Mutating a nanobody against Listeria chorismate mutase

The starting design is a 116-residue nanobody that lies against a mostly helical face of its target, chorismate mutase from Listeria. The structures here are computer models, and every effect on binding is a prediction drawn from them, not a measurement.

Target sequence: METIKEYRKLINEIDFKLIRNIKARNLIVQSIGKIKSDKKINIMQEDRISELMNERKEIARKMQIDQEFIEDIFKLIVSQSCRLEEDIFKAEVNNK

Starting nanobody: EVQLVESGGGLVQAGGSLGLSCSASGLTFSNHLMGWYRQAPGKQREFVARIDGVGKIDYADTVKGRFTISRDNAKNTVYLQMNSLKPEDTAVYYCSSLLFLSNIYWGQGTLVTVSS

The two are predicted to dock like this:
């Protein structure tokens, strides 16, 4: 009867969880950035990053979600992660 | 082996223009955040511009409107077009590359001298 209104509410709840998870992920990325800055460590190699992407695409395939769509989402997420990490580096360089 | 090689530096008069390029090898270029930093004599290296893997761009305030960063993923190359150059733009310009969860990689640098 009010099915569209109920579905709209459910979508809003899911969207909140998505945003919350992005925030949590960003906090972890920033923590890693601080560790890298302190220890000058290369945590991940080119090959490992490709493996992680393939793992996410395989999860999408098993769940019958378009793999290219999931790949595009994670490219956006990873690109933001790179900016967050460089922001930490920029702050340390500019801070003398 | 990751290698970044800058080119295009030189001497230019104030108000002039200069184009820098940076060729990358040994990396999956499209996944990297590419950038330019510069270091004037006696100063710390400072951020100039960046372009991430999806094409989002940031500039330092001191170069906004004068400098333009771009990338060509097919050529594994990032560019910095510098217009309306000022003597305070004189520096060694370094190409940078960042892959998520890795270290920042640096080129050898190219000298830009802006004379009055």
């Amino acid at each position: 009867m009010e099915t569209i209104k109920e579905y709209r509410k459910l979508i809003n709840e899911i969207d909140f969880k998505l945003i919350r998870n992005i925030k949590a992920r960003n906090l972890i990325v920033q923590s890693i950035g601080k560790i890298k800055s302190d220890k000058k460590i290369n945590i991940m190699q080119e090959d490992r990053i490709s493996e992680l992407m393939n793992e996410r695409k395989e999860i999408a395939r098993k769940m019958q979600i378009d793999q290219e769509f999931i790949e595009d989402i994670f490219k956006l997420i990873v690109s933001q992660s790179c900016r967050l990490e460089e922001d930490i580096f920029k702050a340390e360089v500019n801070n003398k | 082996e990751v290698q970044l090689v800058e080119s295009g530096g030189g001497l230019v008069q104030a108000g002039g223009s200069l184009g820098l390029s940076c060729s990358a090898s040994g990396l999956t270029f499209s996944n990297h955040l590419m950038g330019w930093y510069r270091q004037a004599p006696g100063k710390q290296r400072e951020f100039v511009a960046r372009i991430d893997g999806v094409g989002k761009i940031d500039y330092a305030d001191t170069v906004k409107g004068r400098f333009t960063i771009s990338r060509d993923n097919a050529k594994n190359t990032v560019y910095l077009q510098m217009n309306s150059l000022k003597p305070e733009d004189t520096a060694v310009y370094y190409c940078s590359s960042l892959l998520f969860l890795s270290n920042i990689y640096w080129g050898q640098g190219t000298l830009v001298t802006v004379s009055s």

Residues are numbered sequentially along each chain, not by an antibody scheme. The binder's CDR3 lays Leu99, Phe100 and Leu101 against a largely nonpolar target surface that includes Val29, Ile32, Met44, Ile49 and Val78. CDR2 faces the target helix carrying Ser79, Arg83, Glu86 and Asp87, while CDR1 hydrogen-bonds to target Glu46. Framework aromatics rest on target Phe89 and Lys90.

All mutations are in the binder. Each round is built on and compared with the reference, the best design so far, which changes only when a variant beats it.

Round 1. Q: Gly53 in CDR2 grazes target Ser79, and Phe100 in CDR3 packs against target Val29, Val78, Ser81 and Glu85. Do Gly53Asp and Phe100Leu together strengthen the binder's hold on the target?

A: No, predicted binding gets weaker. Asp53 hydrogen-bonds to Ser79, while Leu100 keeps Val78 and Ser81 and adds Cys82, but no longer reaches Val29 or Glu85. Losing the ring may cost more than the new bond returns, though the two mutations cannot be judged separately.

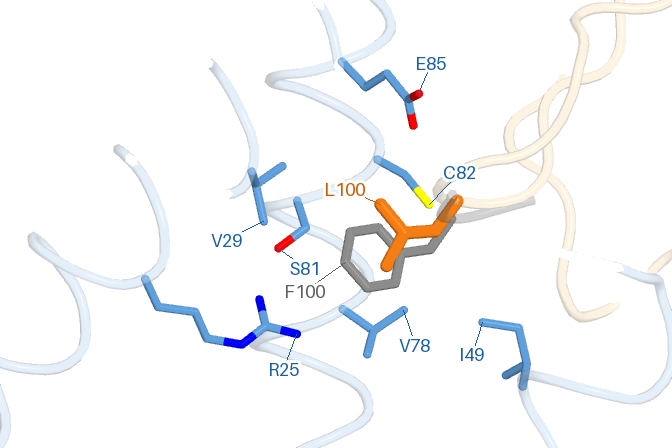
Phe100Leu near target Val29, Val78 and Ser81, with the old side chain gray, the new one orange and target residues blue. Only one of the repeated predictions is pictured each time, with dashes for its possible hydrogen bonds; only those that persist from model to model count as bonds in the text.

Round 2. Q: Asp58 in CDR2 forms a salt bridge with target Arg83. Is the Asp58Glu variant a stronger binder?

A: No, it is predicted to be weaker. Glu58 pairs with target Lys90 instead and comes close to the negative Asp87. The charge is unchanged, but the extra carbon seems to carry it to a less favorable spot.

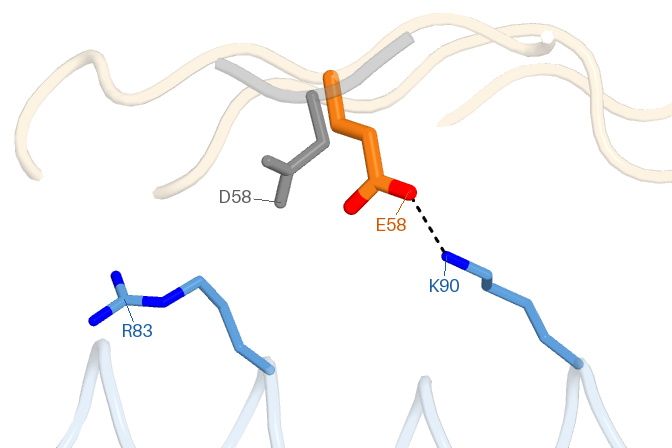
Asp58Glu with target Arg83 and Lys90.

Round 3. Q: Gly53 has no side chain and only brushes target Ser79. Is Gly53Leu likely to harm binding?

A: No, it is likely beneficial, and this variant becomes the reference. Leu53 packs on target Ser79 and Cys82, and both its backbone and the neighboring Asp52 hydrogen-bond to Ser79. Leucine probably fills space that glycine left empty against the helix.

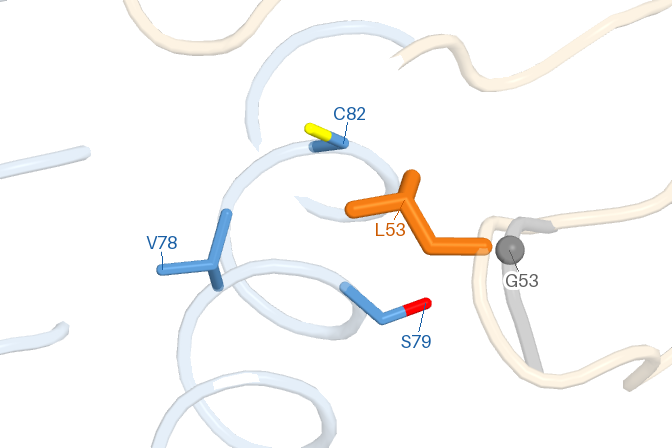
Gly53Leu with target Val78, Ser79 and Cys82.

Round 4. Q: Ile104 in CDR3 rests on target Phe89. Is the Ile104Arg variant better, worse or a tie?

A: Much worse, by prediction. Arg104 still touches Phe89 and forms a salt bridge with target Glu86, but binder Arg50 loses its own bridge to that residue. A long, charged side chain may be a poor substitute for a compact hydrophobic one beside the aromatic ring.

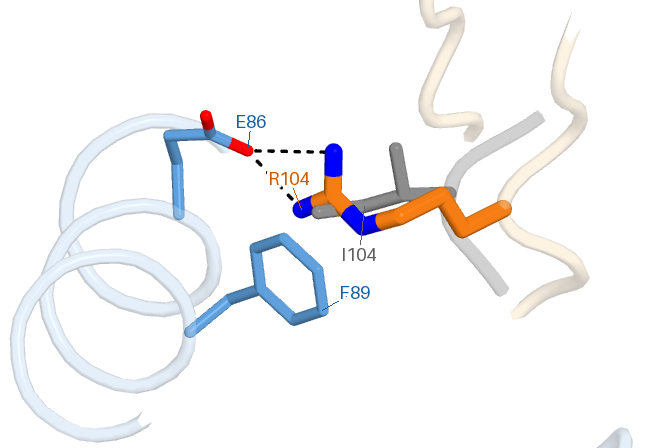
Ile104Arg with target Glu86 and Phe89.

Round 5. Q: Ser102 in CDR3 hydrogen-bonds to target Asn42 and, through its backbone, to Lys36. Does Ser102Pro strengthen the hold on the target?

A: No, predicted binding gets far weaker, and the variant cannot be placed reliably on the target. Proline has no backbone NH and restricts the chain's shape, so it may distort this stretch of CDR3.

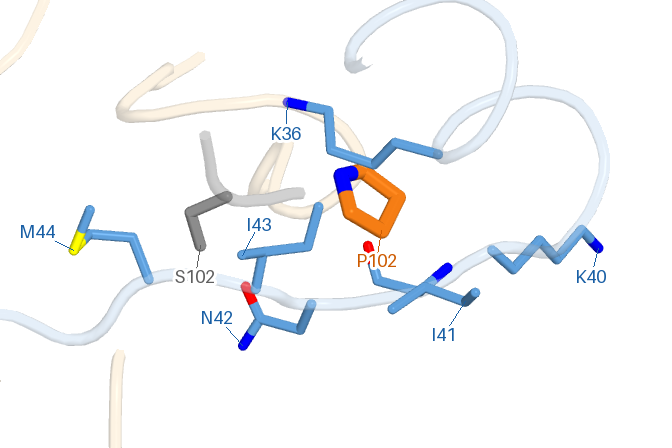
Ser102Pro overlaid on the earlier design's pose, near target Lys36 and Asn42.

Round 6. Q: In the current reference, Phe100 contacts target Val29, Met44, Ile49, Val78 and Ser81. Is the Phe100Ser variant a stronger binder?

A: No, it is modelled as weaker. Ser100 only skims target Glu85, and the adjacent Leu101 loses its packing on Ile32 and its backbone bond to Ile43. The large ring appears both to fill this nonpolar site and to steady its neighbor.

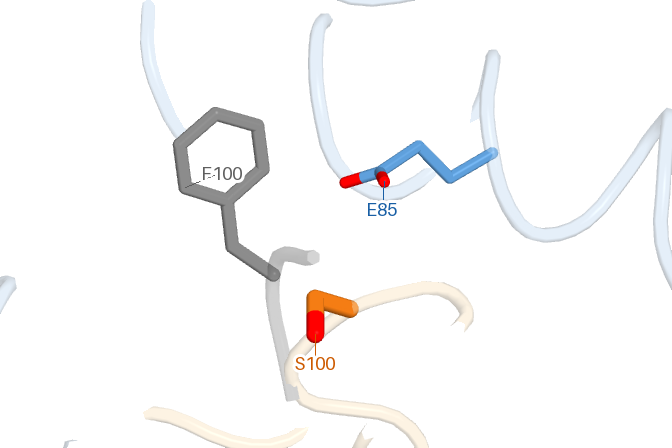
Phe100Ser beside target Glu85, with the old binder overlaid on the new pose.

Round 7. Q: Lys56 in CDR2 lies against target Arg83. Is Lys56Ala likely to harm binding?

A: Yes, it is likely harmful. Ala56 hardly reaches Arg83, and a new salt bridge from binder Asp58 to target Lys90 does not compensate. Although lysine and arginine are both positive, the packing of the long side chain apparently outweighs any repulsion.

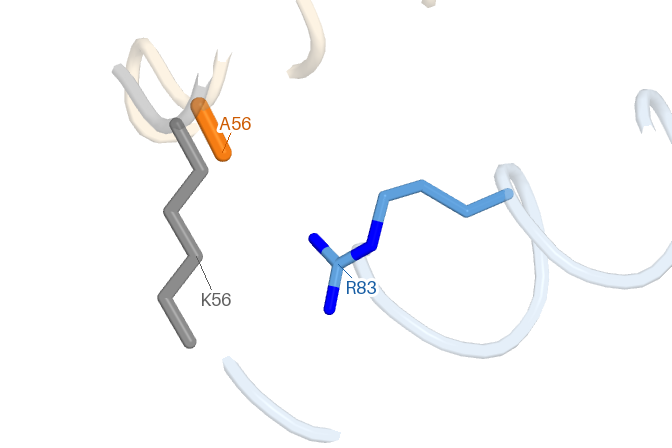
Lys56Ala with target Arg83.

Round 8. Q: Asp52 in CDR2 hydrogen-bonds to target Ser79 and forms a salt bridge with Arg83, while Leu99 in CDR3 packs on target Gln45, Glu46 and Ile49. Is the variant with Asp52Trp and Leu99Arg better, worse or a tie?

A: Far worse in the prediction, with no dependable binding pose. Tryptophan replaces a small acid with a bulky ring, and arginine brings charge to a partly nonpolar contact. Either or both could be responsible.

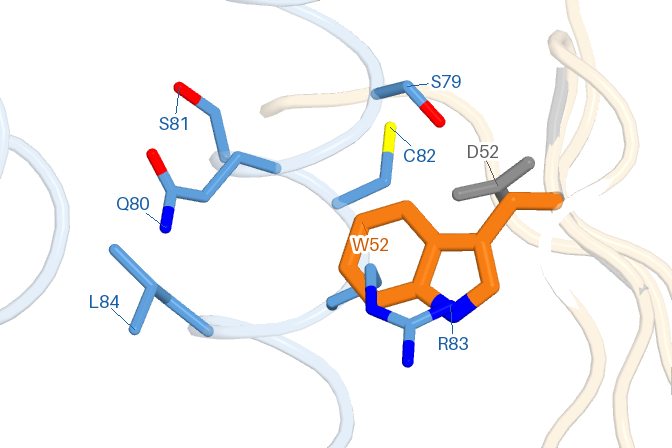
Asp52Trp overlaid on the earlier design's pose, near target Ser79 and Arg83.

Round 9. Q: Leu53 packs on target Ser79 and Cys82, and Leu99 on target Gln45, Glu46 and Ile49. Do Leu53His and Leu99Asn together strengthen the hold?

A: No, computed binding gets much weaker. His53 trades Cys82 for Val78 and a hydrogen bond to the backbone of target Lys75, while Asn99 retains only Ile49. Binder Asp52 also lets go of Ser79. Lost hydrophobic packing is a plausible cause, but its share at each position is unknown.

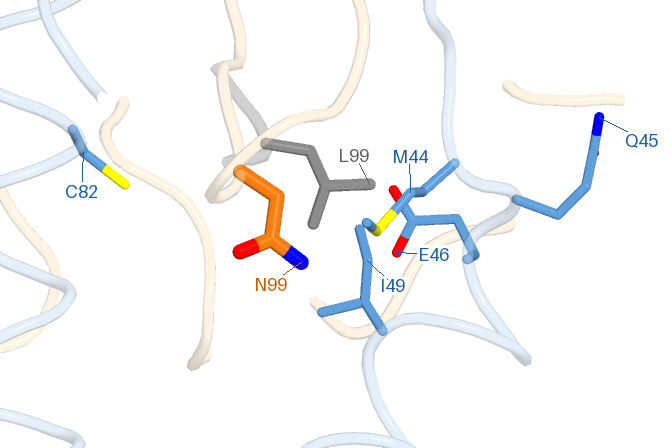
Leu99Asn with target Gln45, Glu46 and Ile49.

Round 10. Q: Val54 in CDR2 touches target Lys75, Leu76 and Ser79. Is the Val54Glu variant a stronger binder?

A: No, it is expected to be weaker. Glu54 keeps only Leu76 and forms no salt bridge with Lys75, and binder Leu53 loses its backbone bond to Ser79. Valine's compact nonpolar shape probably sits better against the helix.

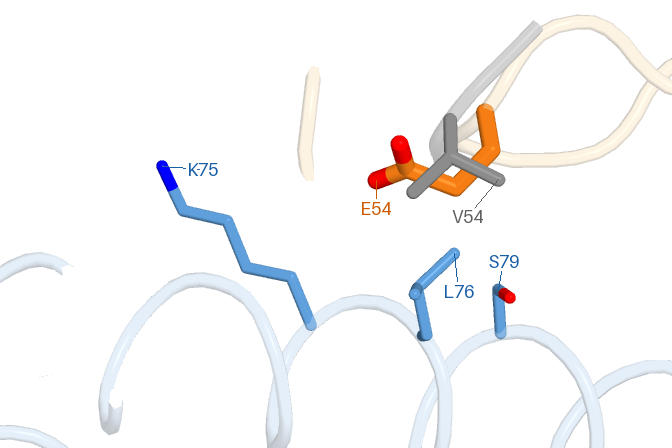
Val54Glu with target Lys75, Leu76 and Ser79.

Round 11. Q: Leu33 in CDR1 packs on target Cys82 and Arg83. Leu101 in CDR3 packs on target Ile32, Ile43 and Met44, and its backbone bonds to Ile43, Met44 and Glu85. Are Leu33Lys and Leu101Arg together likely to harm binding?

A: Yes, they are likely very harmful, and no convincing complex emerges. Lysine would put positive charge beside Arg83, and arginine would put it among hydrophobic side chains. Both look unfavorable, but neither is tested alone.

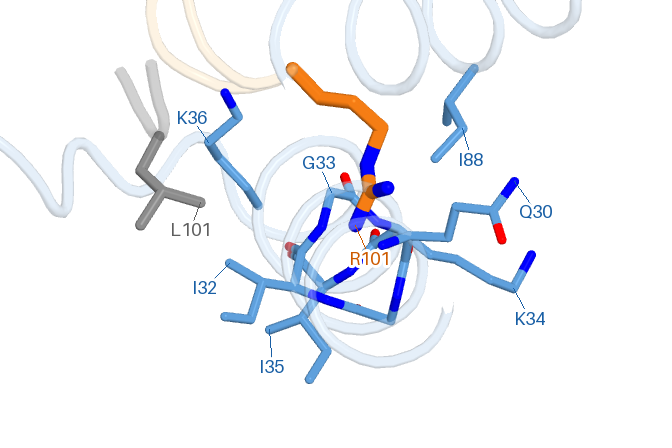
Leu101Arg overlaid on the earlier design's pose, near target Ile32 and Lys36.

Round 12. Q: Asp52 bonds to target Ser79 and pairs with Arg83. Is the Asp52Arg variant better, worse or a tie?

A: Much worse, as modelled. Arg52 hydrogen-bonds to target Gln80, but now faces Arg83 with a like charge. Binder Arg50 also loses its salt bridge to target Asp87. Turning an attraction into a repulsion probably unsettles this whole cluster of charges.

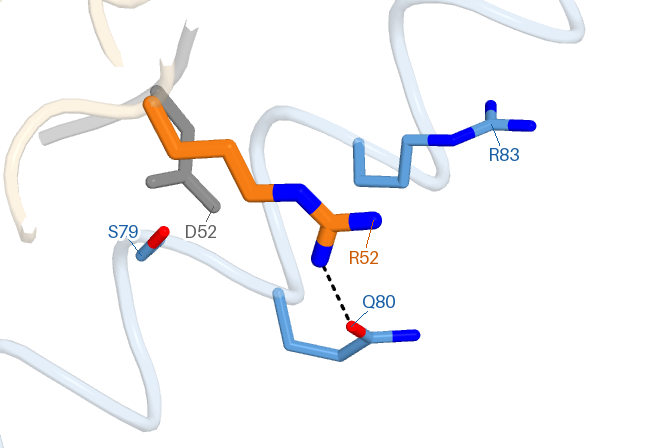
Asp52Arg with target Ser79, Gln80 and Arg83.

Round 13. Q: Leu53 sits on target Ser79 and Cys82, with a backbone bond to Ser79. Does Leu53Tyr strengthen the hold?

A: No, predicted binding gets far weaker. Tyr53 packs on target Lys75, Val78 and Ser79 and bonds to the backbone of Lys75, but it leaves Cys82, and both its backbone bond and Asp52's bond to Ser79 disappear. Histidine shifted similarly in round 9, which suggests that rings do not fit where leucine does.

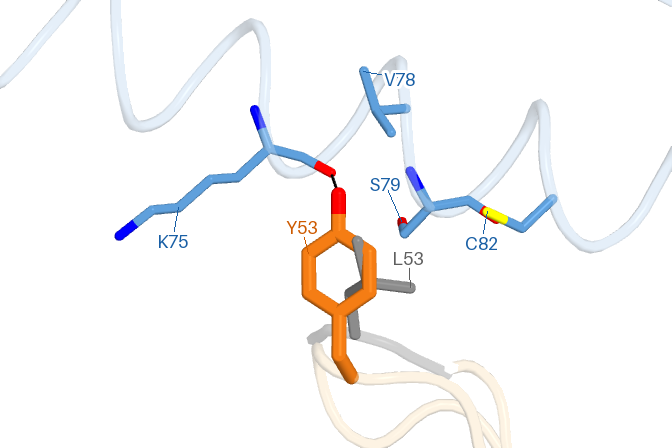
Leu53Tyr with target Lys75, Val78, Ser79 and Cys82.

Round 14. Q: Leu27 in CDR1 makes slight contact with target Glu46, and Ile104 packs on target Phe89. Is the variant with Leu27Asn and Ile104Met a stronger binder?

A: No, it is predicted to be much weaker. Met104 touches Glu86 as well as Phe89, while Asn27 has no consistent partner. Binder Thr28 loses its backbone bond to Glu46, and His32 loses its bond too. Leu27 may help shape CDR1, but the methionine could also be at fault.

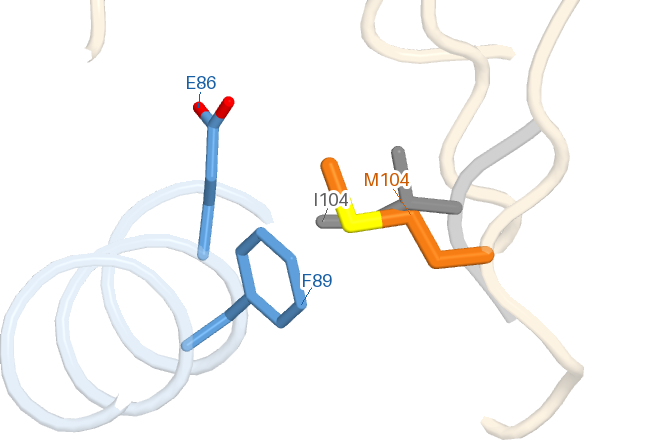
Ile104Met with target Glu86 and Phe89.

Round 15. Q: Leu53 covers target Ser79 and Cys82. Is Leu53Glu likely to harm binding?

A: Yes, it is likely harmful. Glu53 packs on the same residues, but neither its backbone nor Asp52 now bonds to Ser79. Glutamate seems to have suitable reach while bringing a charge that finds no partner.

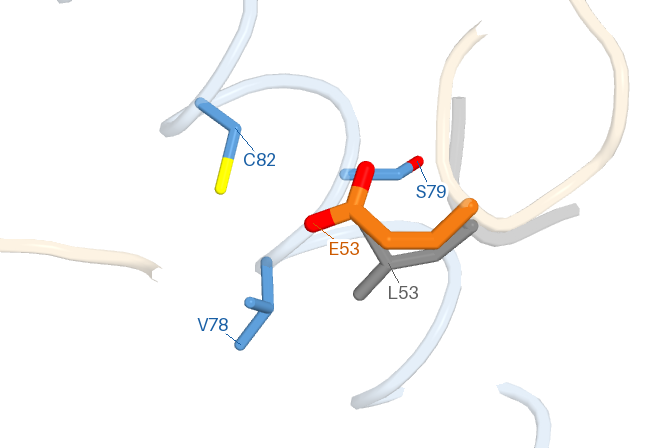
Leu53Glu with target Val78, Ser79 and Cys82.

Round 16. Q: Ser102 bonds to target Lys36 and Asn42, and Asn103 packs on Asn42 and bonds to it through the backbone. Is the variant with Ser102Gly and Asn103Pro better, worse or a tie?

A: A predicted tie, so the reference stays. Gly102 keeps the backbone bond to Lys36 and Pro103 still packs on Asn42, though the hydrogen bonds to Asn42 are gone. Those bonds may matter less than the backbone at 102, which glycine preserves and proline in round 5 did not.

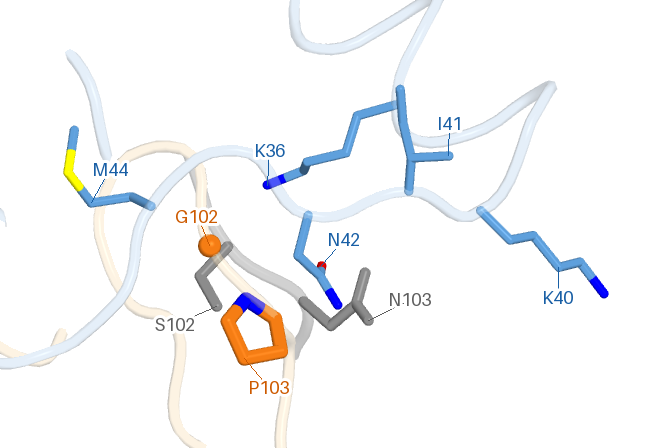
Ser102Gly and Asn103Pro near target Lys36 and Asn42.

Round 17. Q: Asn31 in CDR1 only grazes target Glu46 and Ile49, and Lys56 packs on target Arg83. Do Asn31Tyr and Lys56Arg together strengthen the hold?

A: Yes, they strengthen predicted binding, and the variant becomes the reference, with Leu53 retained. Tyr31 packs on target Ile49 and Met53, while Arg56 stays against Arg83 despite their like charges. Covering more nonpolar surface while keeping a long side chain at 56 could explain the gain, but neither mutation can be credited alone.

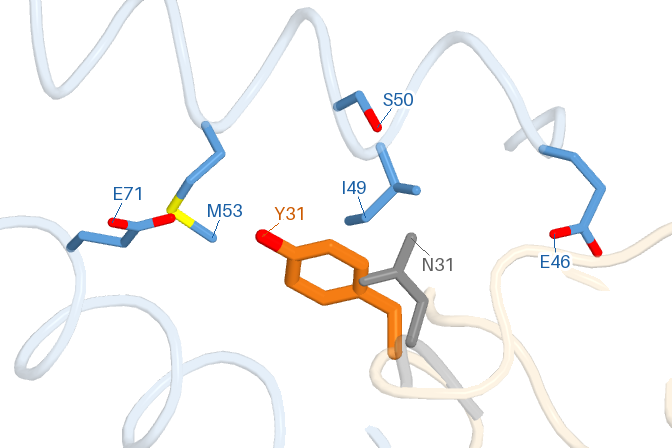
Asn31Tyr with target Glu46, Ile49 and Met53.

Round 18. Q: Ile104 still rests on target Phe89 in this reference. Is the Ile104Arg variant of it a stronger binder?

A: No, it is again predicted to be far weaker. Arg104 pairs with target Glu86 and touches Phe89 as before. This time binder Phe100 loses contact with target Met44, and Leu101 its packing on Ile43. The losses differ from round 4, so the mechanism is uncertain, but the salt bridge compensates in neither case.

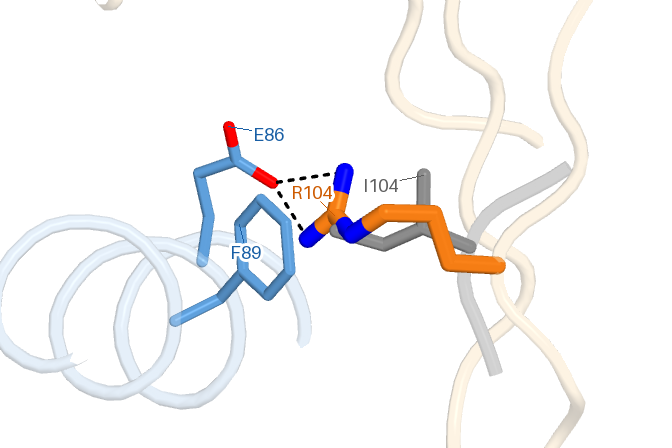
Ile104Arg with target Glu86 and Phe89.

Round 19. Q: Leu33 packs on target Cys82 and Arg83. Is Leu33Ile likely to harm binding?

A: Yes, it is likely harmful. Ile33 touches the same two residues, so its own contacts do not explain the result. A few contacts lapse elsewhere, including binder Leu53 with target Lys75, perhaps because branching nearer the backbone alters the fit.

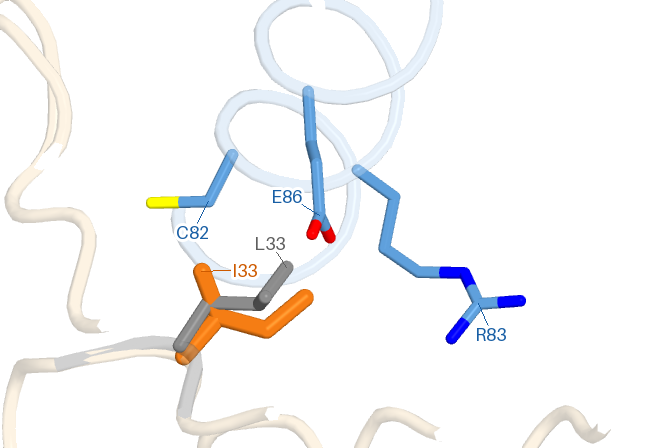
Leu33Ile with target Cys82, Arg83 and Glu86.

The best design overall comes from round 17 and carries Asn31Tyr, Gly53Leu and Lys56Arg. It is predicted to bind far better than the starting nanobody, although confidence in its modelled interface is only moderate.

Final nanobody: EVQLVESGGGLVQAGGSLGLSCSASGLTFSYHLMGWYRQAPGKQREFVARIDLVGRIDYADTVKGRFTISRDNAKNTVYLQMNSLKPEDTAVYYCSSLLFLSNIYWGQGTLVTVSS

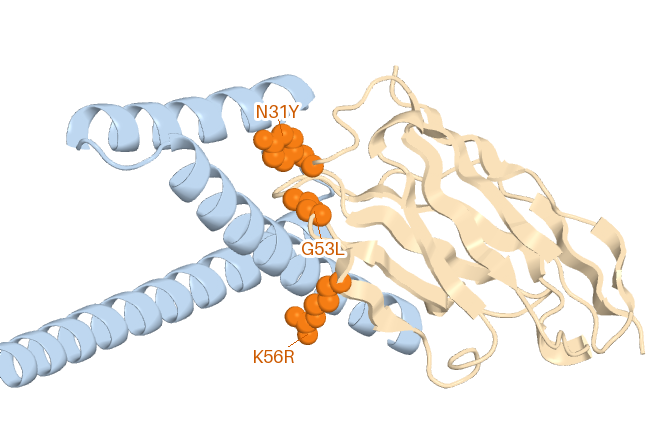
The final complex, with the target pale blue, the binder pale orange and the side chains that differ from the start as orange spheres.

The predictions favor a binder that covers this target's nonpolar surfaces with well-fitted side chains. In CDR3, that means a large ring at 100 against target Val29, Met44 and Val78, and isoleucine at 104 on Phe89. Leu99 and Leu101 complete this surface, though they were changed only in pairs with other positions. Along the target helix at Ser79 and Cys82, leucine is favored at 33 and 53, and valine at 54.

Around target Arg83, the predictions favor short acids at binder positions 52 and 58 and a long side chain at 56, even a positive one. Tyr31 on target Ile49 and Met53 is favored in combination with Arg56, and CDR1's hydrogen bonds to Glu46 appear worth preserving.

They disfavor rings or acids in place of Leu53, glutamate at 54 or 58, arginine at 52 or 104, proline at 102, and small side chains at 56 or 100. In these models, a new salt bridge or hydrogen bond seldom makes up for the fit that is lost in gaining it.